The target is holo-[acyl-carrier-protein] synthase from Clostridia.

Target sequence: MRILNGIDIIRISRIKNIIEKFGDKFINRVFLPNEIKYCESRGNKAIHYAVRIAAKEAVAKALGTGISKDISWKDIEVVNNDTGKPEVILHNEAKNVLKRMGGYDVSLSLSHEGNNAVAQVIILIKS

Starting nanobody, numbered sequentially along the chain: QVQLQESGGGLVQAGGSLRLSCAVSGITVSDAIMYWYRQAPGKQRELVAIIDPDGSIRYADSAKGRFTISRDNTKNTVYLQMDNLKPEDTAVYYCNALKKRKAYWGQGTQVTVSS

The two are predicted to dock like this:
């Protein structure tokens, strides 16, 4: 059994400013419909968009690929389960990479404090 | 009030074809990003196809070469033509519209592919 991990931290104000400047062009490029629905339902929307960007970056780091031509922002989706716990759904090439490496579980944790949003991802690999 | 209604699902043998329809009211399909998703029992929801307002189309790897998304602006309807169907295509198929940061979902239509 092997463990891969990724972590990312991002300034919430940076994401807020990008959203203010570019609006739907940015949001529609990065996020899937259910991510947008969740973030738009929250009081401080920028926090929730920021942690999701950090999560996408953290997943891409854990997969060893980064966000690229082959793995886009929309291939990594953050959802909340029935208890409100954040989880990851992988699409397209991100899903294929996980499968090829023998990954069977992806664990996500999100947090924010002040102007910082952080995401940590752990991937369990079957040997 | 925005409503999306999928239809055209059913039981089909492997290798067969189905055309799904998503009839939309309350918004114009050419003004929204339109998505097809699917979800098999016990599995996570999977993105299948996207058509943007400008007509740009993207497919999931599982759909490329077999599925075709299209829209008819006069009927305000989006379609998913599914050819060469396989048992692993068995799922509930959902239509989604995204406009001005609001996401609208249909109720889904069942597709069952028998071997």
């Amino acid at each position: 059994m092997r463990i891969l991990n990724g972590i990312d931290i991002i300034r919430i104000s940076r994401i807020k400013n990008i959203i203010e400047k570019f609006g739907d062009k940015f949001i529609n490029r990065v996020f899937l419909p259910n991510e947008i629905k969740y973030c738009e339902s929250r009081g401080n929307k920028a926090i929730h968009y920021a942690v999701r960007i950090a999560a996408k970056e953290a997943v891409a780091k854990a997969l060893g690929t980064g966000i690229s031509k082959d793995i886009s922002w929309k291939d990594i989706e953050v959802v909340n389960n029935d208890t409100g716990k954040p989880e990851v759904i992988l699409h397209n090439e991100a899903k294929n990479v996980l499968k090829r490496m023998g990954g069977y579980d992806v664990s996500l944790s999100l947090s924010h404090e002040g102007n910082n949003a952080v995401a940590q991802v752990i991937i369990l690999i079957k040997s | 009030q925005v409503q999306l209604q999928e239809s055209g699902g059913g039981l089909v043998q492997a290798g067969g074809s189905l055309r799904l329809s998503c009839a939309v009211s309350g918004i114009t399909v050419s003004d929204a990003i339109m998505y097809w998703y699917r979800q098999a029992p016990g599995k996570q929801r999977e993105l299948v196809a996207i058509i943007d307002p400008d007509g740009s189309i993207r497919y999931a790897d599982s759909a490329k070469g077999r599925f075709t998304i299209s829209r008819d602006n006069t009927k305000n309807t989006v379609y998913l033509q599914m050819d060469n169907l396989k048992p692993e295509d068995t799922a509930v198929y959902y239509c989604n519209a995204l406009k001005k940061r609001k996401a609208y979902w249909g109720q889904g239509t069942q597709v069952t592919v028998s071997s």

All structures and changes in binding described here are computed predictions, not measurements.

## Design 1

The starting nanobody is the first template. Its Tyr35 (CDR1) rests on target Pro33, and its Leu98 (CDR3) on target Ile36. What does Y35G/L98Y do?

Result: Predicted affinity falls sharply, and no reliable binding pose emerges. Glycine probably leaves the target proline uncovered, although the new tyrosine could also be responsible.

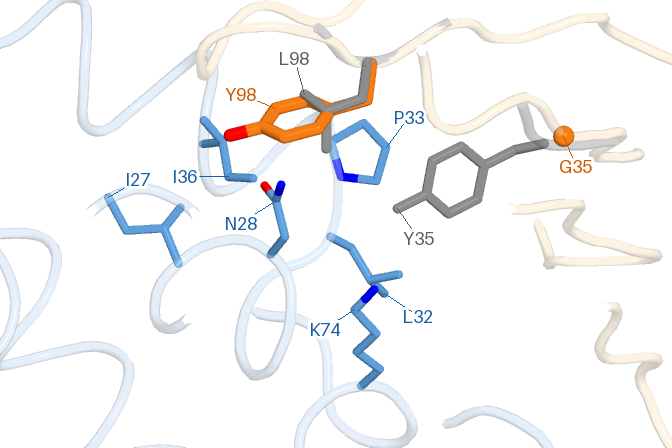
Y35G/L98Y overlaid on the template's pose near target Pro33 and Ile36, with old side chains gray, new ones orange and target residues blue. Only one of the repeated predictions is pictured each time, with dashes for its possible hydrogen bonds; a bond that most other predictions lack is treated as absent in the text.

## Design 2

Binder Arg101 (CDR3) forms salt bridges with target Asp24 and Glu40 and lies against Ile27 and Ile36. How does Y35L/R101K fare, given that it also replaces the ring on target Pro33?

Result: It scores far below the template and cannot be placed with confidence. Lysine keeps the charge, but may not span two acids as arginine's broad tip does.

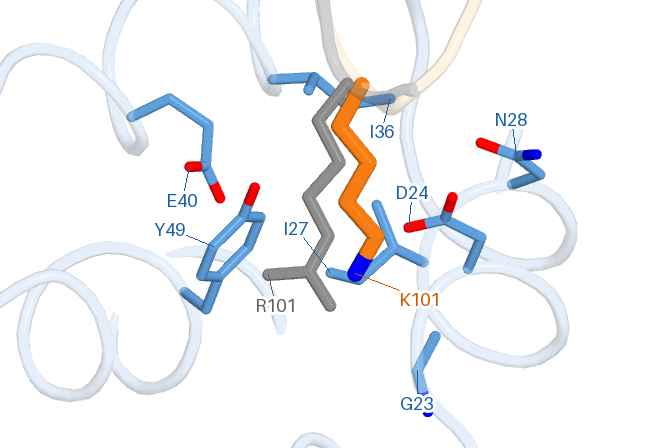
R101K superimposed on the template's pose, near target Asp24, Ile27 and Glu40.

## Design 3

Binder Tyr35 and Asn96 (CDR3) both touch target Pro33. What if Y35R/N96K makes both positive?

Result: The modelled interaction gets much weaker, with no dependable pose. Two neighboring charges are probably a poor covering for a nonpolar proline ring.

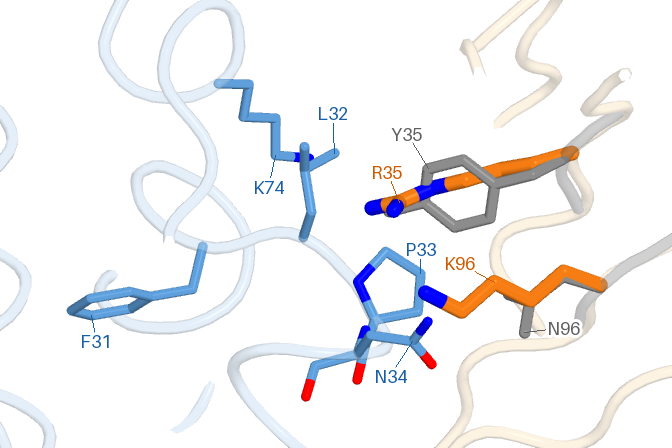
Y35R/N96K overlaid on the template's pose, near target Pro33 and Lys74.

## Design 4

Like Asn96, the binder's Ala103 (CDR3) sits against target Pro33. What follows from N96D/A103P?

Result: Predicted affinity falls steeply, and the binder's placement becomes uncertain. Burying an aspartate may be costly, or the new proline may distort the CDR3 backbone.

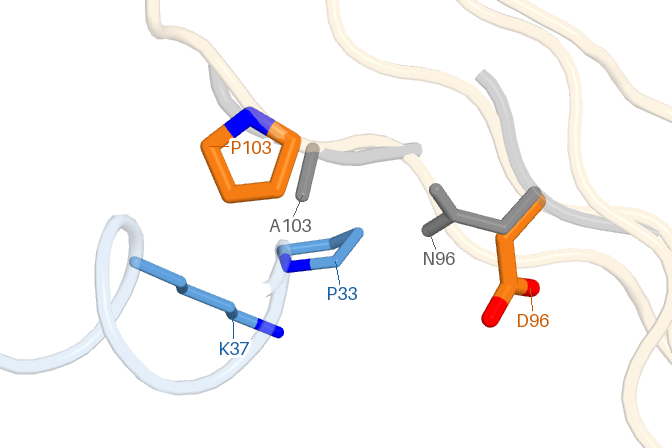
N96D/A103P set onto the template's pose, beside target Pro33 and Lys37.

## Design 5

Binder Arg101 pairs with target Asp24 and Glu40, while binder Ala103 meets target Pro33. How does R101Y/A103D compare?

Result: This design scores far below the template, without a trustworthy pose. Removing a positive charge and adding a negative one plausibly makes CDR3 a poor match for those target acids.

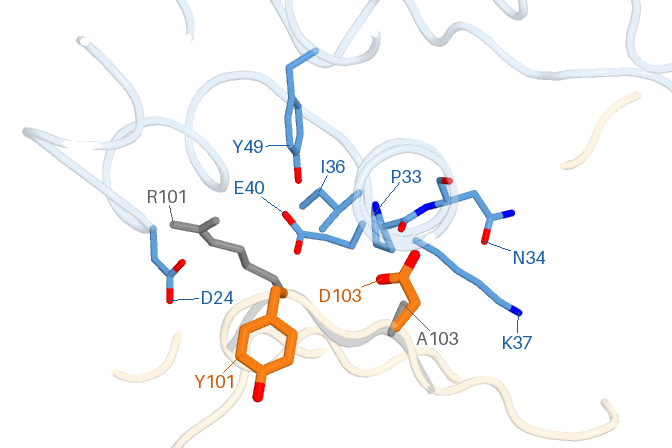
R101Y/A103D overlaid on the template's pose, near target Asp24, Pro33 and Glu40.

## Design 6

In CDR3, Leu98 touches target Ile36, whereas binder Lys99 has no lasting target contact. What is the effect of L98V/K99R?

Result: Predicted affinity rises, and this becomes the template. Val98 now rests on target Pro33, as does the binder's framework Tyr37. Binder Tyr35 reaches target Leu32 and binder Arg58 hydrogen-bonds to target Ser72, though Arg101 leaves target Ile36. Since Arg99 still has no steady partner, a closer fit around valine is the likelier explanation, but neither mutation is tested alone.

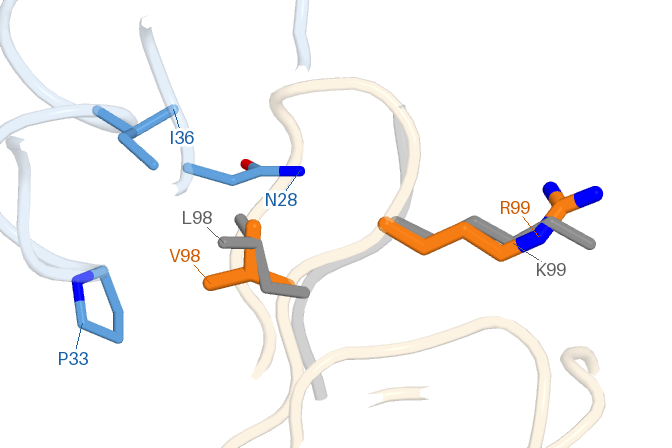
L98V/K99R with target Asn28, Pro33 and Ile36.

## Design 7

Binder Ile33 (CDR1) leans on target Asn28, and binder Asn96 on target Pro33. What does I33T/N96D do?

Result: The modelled interaction is much weaker, and no convincing pose is found. Design 4 shares N96D and the same outcome, which casts suspicion on an acid beside the proline without clearing threonine.

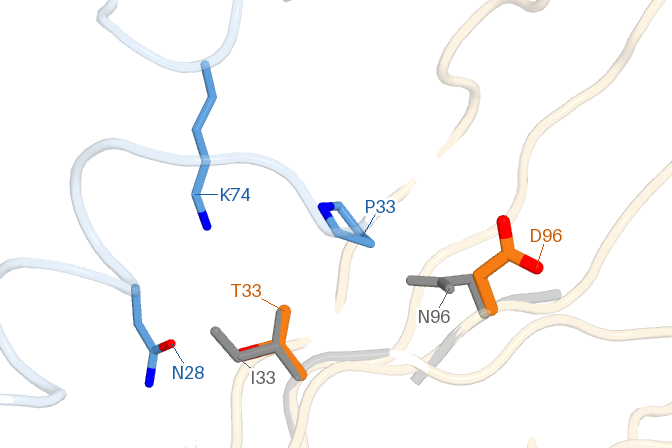
I33T/N96D superimposed on the template's pose, near target Asn28 and Pro33.

## Design 8

Binder Ile33 contacts target Asn28, and binder Ala103 contacts target Pro33. What happens when I33Y/A103V enlarges both?

Result: The design scores above the template and replaces it. Tyr33 stays on target Asn28, while Val103 touches target Pro33, Ile36 and Lys37. Elsewhere, binder Asp61 settles against target Asn92, contacts with target Leu32 and His91 are lost, and binder Arg58 nears the like charge of target Lys74. Valine's wider nonpolar contact may explain the gain, though tyrosine could contribute.

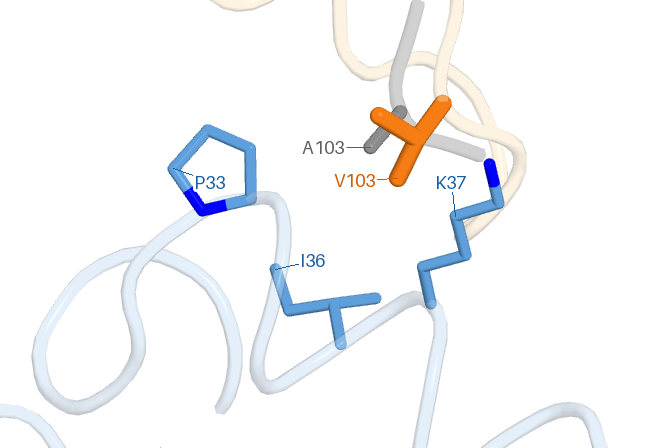
A103V with target Pro33, Ile36 and Lys37.

## Design 9

In this template, Tyr35 covers target Pro33 and hydrogen-bonds to target Lys74, while binder Arg101 bridges target Asp24 and Glu40. Where does Y35P/R101K lead?

Result: Predicted affinity falls a long way, leaving no reliable pose. Proline cannot supply tyrosine's hydrogen bond and may disturb the backbone, while lysine may pair less well with the acids.

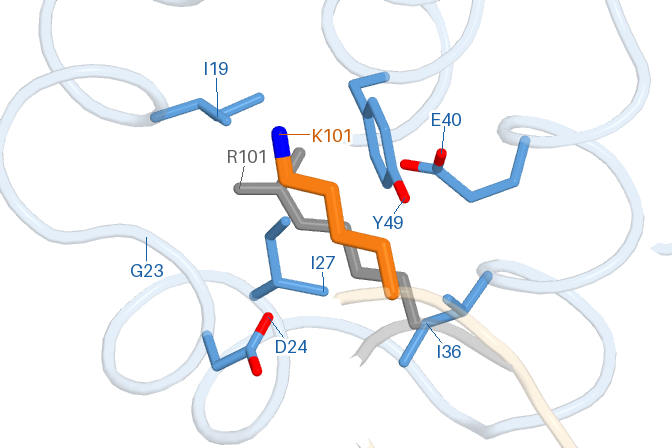
R101K among target Asp24, Ile27, Ile36 and Glu40.

## Design 10

Binder Tyr33 lies on target Asn28, and binder Ile50 (CDR2) only grazes target Lys74. How does Y33R/I50M fare?

Result: It scores far below the template. Arg33 keeps the contact with target Asn28 but puts a positive charge near target Lys74, which Met50 hardly reaches. Repulsion is a plausible cause, even though binder Arg58 moves away from that lysine and gains a salt bridge with target Asp75.

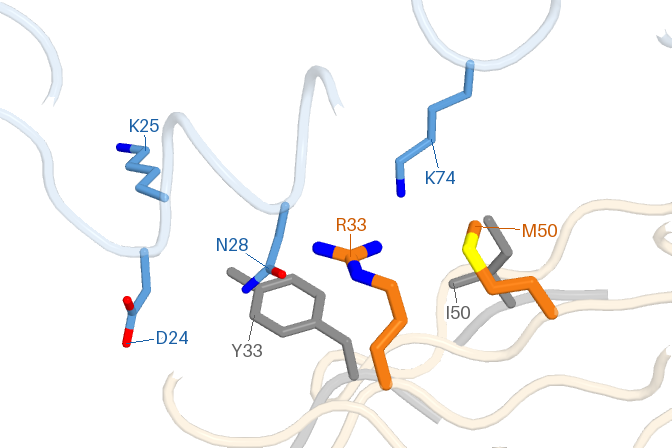
Y33R/I50M with target Asn28 and Lys74.

## Design 11

Binder Tyr35 engages target Pro33 and Lys74, and binder Arg58 (CDR2) sits near that same positive lysine. What comes of Y35L/R58F?

Result: The modelled interaction weakens greatly, and the pose is uncertain. Any relief from charge repulsion seems outweighed, perhaps by the loss of tyrosine's ring and hydroxyl.

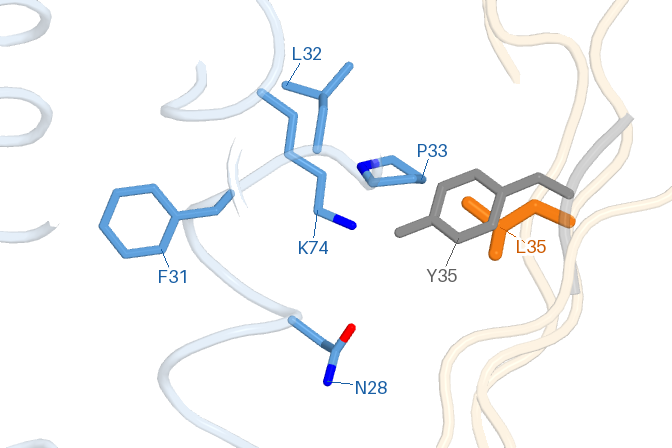
Y35L with target Leu32, Pro33 and Lys74.

## Design 12

Binder Tyr33 touches target Asn28, while binder Arg101 meets target Asp24, Ile27 and Glu40. What does Y33A/R101K change?

Result: Predicted affinity falls. Ala33 still touches target Asn28, but Lys101 merely rests against target Glu40, with neither salt bridge. New hydrogen bonds, from binder Asp61 to target Asn96 and from the binder's Lys100 backbone to target Asp24, apparently do not compensate. Charge alone seems insufficient at position 101.

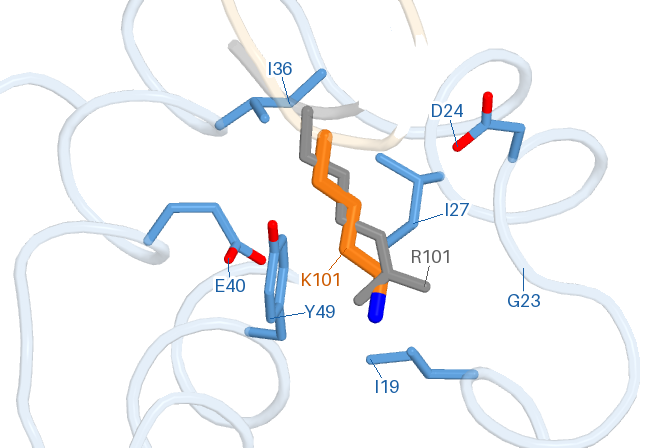
R101K beside target Asp24, Ile27 and Glu40.

## Design 13

Binder Tyr33 rests on target Asn28, and binder Val98 on target Pro33. How does Y33R/V98L, which restores the original leucine, compare?

Result: It scores well below the template, by a large margin, and has no dependable pose. Arginine may again repel target Lys74, and leucine may undo the fit reached in design 6.

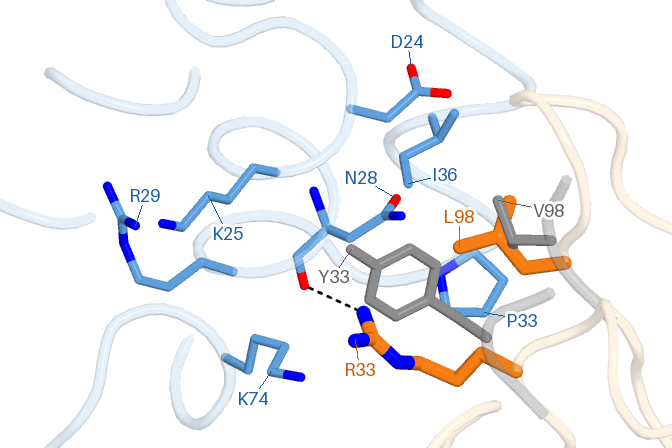
Y33R/V98L with target Asn28, Pro33, Ile36 and Lys74.

## Design 14

Y33F/R101Y removes the hydroxyl from the ring on target Asn28 and replaces the arginine bridging target Asp24 and Glu40. What is the effect?

Result: The modelled interaction gets far weaker. Phe33 retains its contact, and Tyr101 lies against target Gly23, Asp24, Ile27 and Glu40, hydrogen-bonding to the Asp24 backbone. This broad contact probably cannot replace the salt bridges, although the missing hydroxyl may matter too.

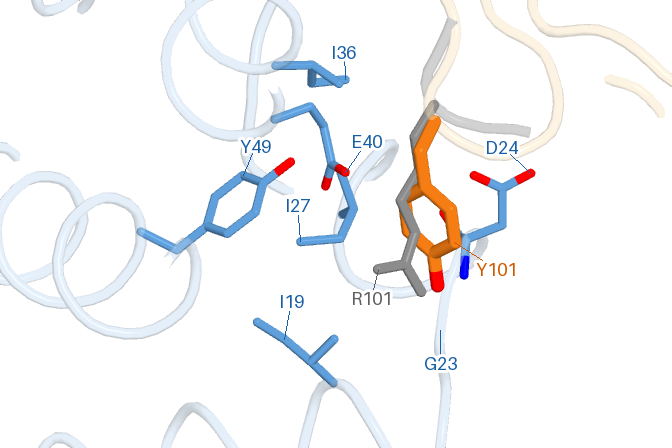
R101Y with target Gly23, Asp24, Ile27 and Glu40.

## Design 15

Binder Arg58 sits close to target Lys74, and binder Val98 touches target Pro33. What does R58Q/V98W do?

Result: Predicted affinity falls. Neutral Gln58 only brushes the lysine, Trp98 spreads over target Asp24, Ile27, Asn28, Pro33 and Ile36, and binder Asp52 and Trp105 gain contacts with target Asn28 and Asn34, respectively. These changes look favorable and do not explain the decline.

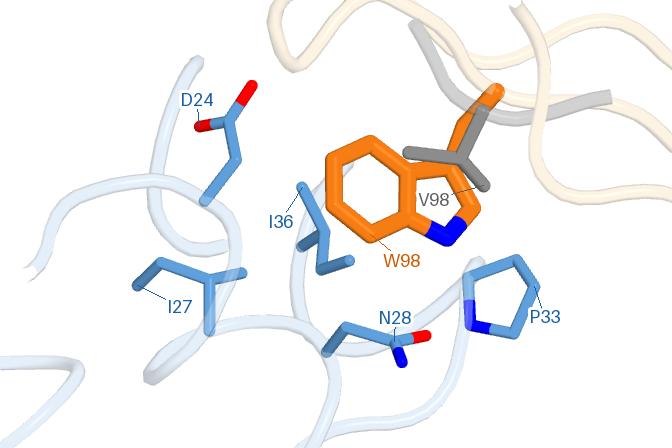
V98W with target Asp24, Ile27, Asn28, Pro33 and Ile36.

## Design 16

Binder Ile50 scarcely reaches target Lys74, and binder Lys100 (CDR3) only skims target Asp24. What follows from I50E/K100N?

Result: The modelled interaction gets stronger, making this the template. Glu50 forms a salt bridge with target Lys74, while Asn100 remains peripheral. Binder Asp61 hydrogen-bonds to target Asn96 and no longer sits near target Glu93, though binder Arg101 loses its bridge to target Glu40. The new charge pair is the likely benefit, but its share is not isolated.

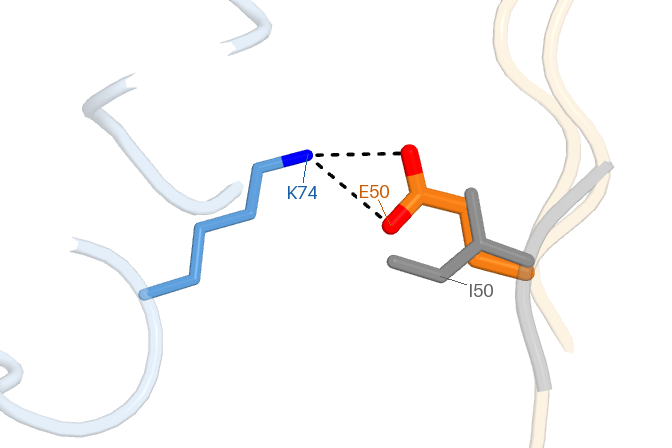
I50E with target Lys74.

## Design 17

Binder Tyr33 and Val98 still lie on target Asn28 and Pro33, respectively. How does Y33S/V98L fare?

Result: Predicted affinity falls sharply. Ser33 hardly meets target Asn28, Leu98 shifts to target Ile36, and binder Tyr35 loses its hydrogen bond to target Lys74. Binder Asp61 again nears the like charge of target Glu93. Together these suggest a poorer fit, despite a hydrogen bond from binder Arg58 to target Ser72.

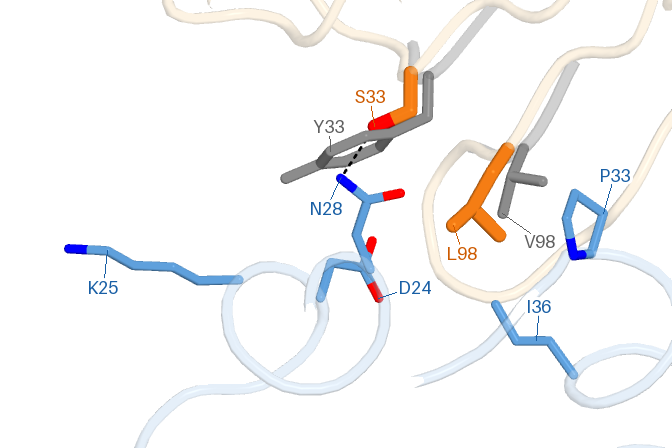
Y33S/V98L with target Asn28, Pro33 and Ile36.

## Design 18

Binder Tyr33 touches target Asn28, and binder Tyr35 contacts target Pro33 and Lys74. What if Y33R/Y35T replaces both rings?

Result: The design scores below the template. Arg33 hydrogen-bonds to the backbone of target Asn28 and Phe31 but lies near target Lys74. Thr35 has no stable contact, and binder Asp61 lets go of target Asn92 and Asn96. The new backbone bonds may soften these losses.

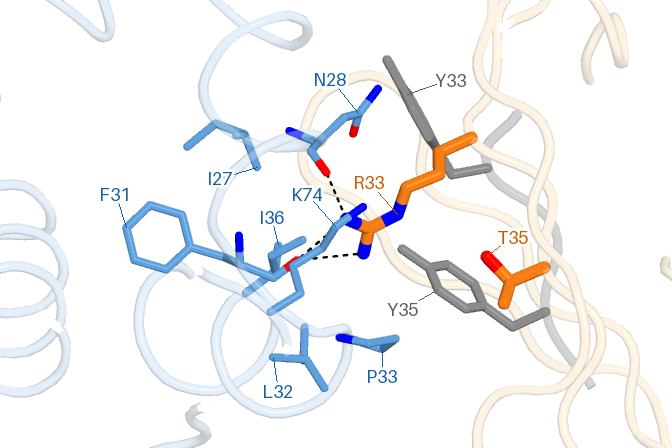
Y33R/Y35T with target Asn28, Phe31, Pro33 and Lys74.

## What the predictions favor

Design 16 is the best overall and scores far above the starting nanobody, with a confidently predicted interface. It carries I33Y/I50E/L98V/K99R/K100N/A103V.

Final sequence: QVQLQESGGGLVQAGGSLRLSCAVSGITVSDAYMYWYRQAPGKQRELVAEIDPDGSIRYADSAKGRFTISRDNTKNTVYLQMDNLKPEDTAVYYCNAVRNRKVYWGQGTQVTVSS

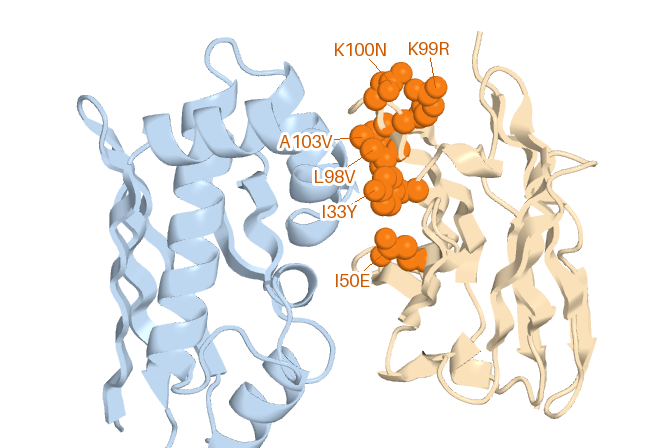
The whole final complex, with the target pale blue, the binder pale orange and side chains that differ from the start as orange spheres.

The predictions favor uncharged side chains around target Pro33: binder Tyr35, Tyr37, Asn96, Val98 and Val103, with Tyr33 covering target Asn28 nearby. Around this patch they favor complementary charges, with binder Arg101 facing target Asp24 and binder Glu50 facing target Lys74. The binder's framework adds hydrogen bonds from Asp61 to target Asn92 and Asn96.

Every design that replaces binder Tyr35 or Arg101 has lower predicted affinity, even when lysine preserves the arginine's charge. The predictions also discourage a charge at binder position 96, arginine or a small residue at 33, and a return to leucine at 98. Because the mutations come in pairs, these preferences are inferences. Extra contact from a large ring at 98 or 101 is not enough by itself: the modelled interaction is strongest with a close fit around the proline and matched charges on either side.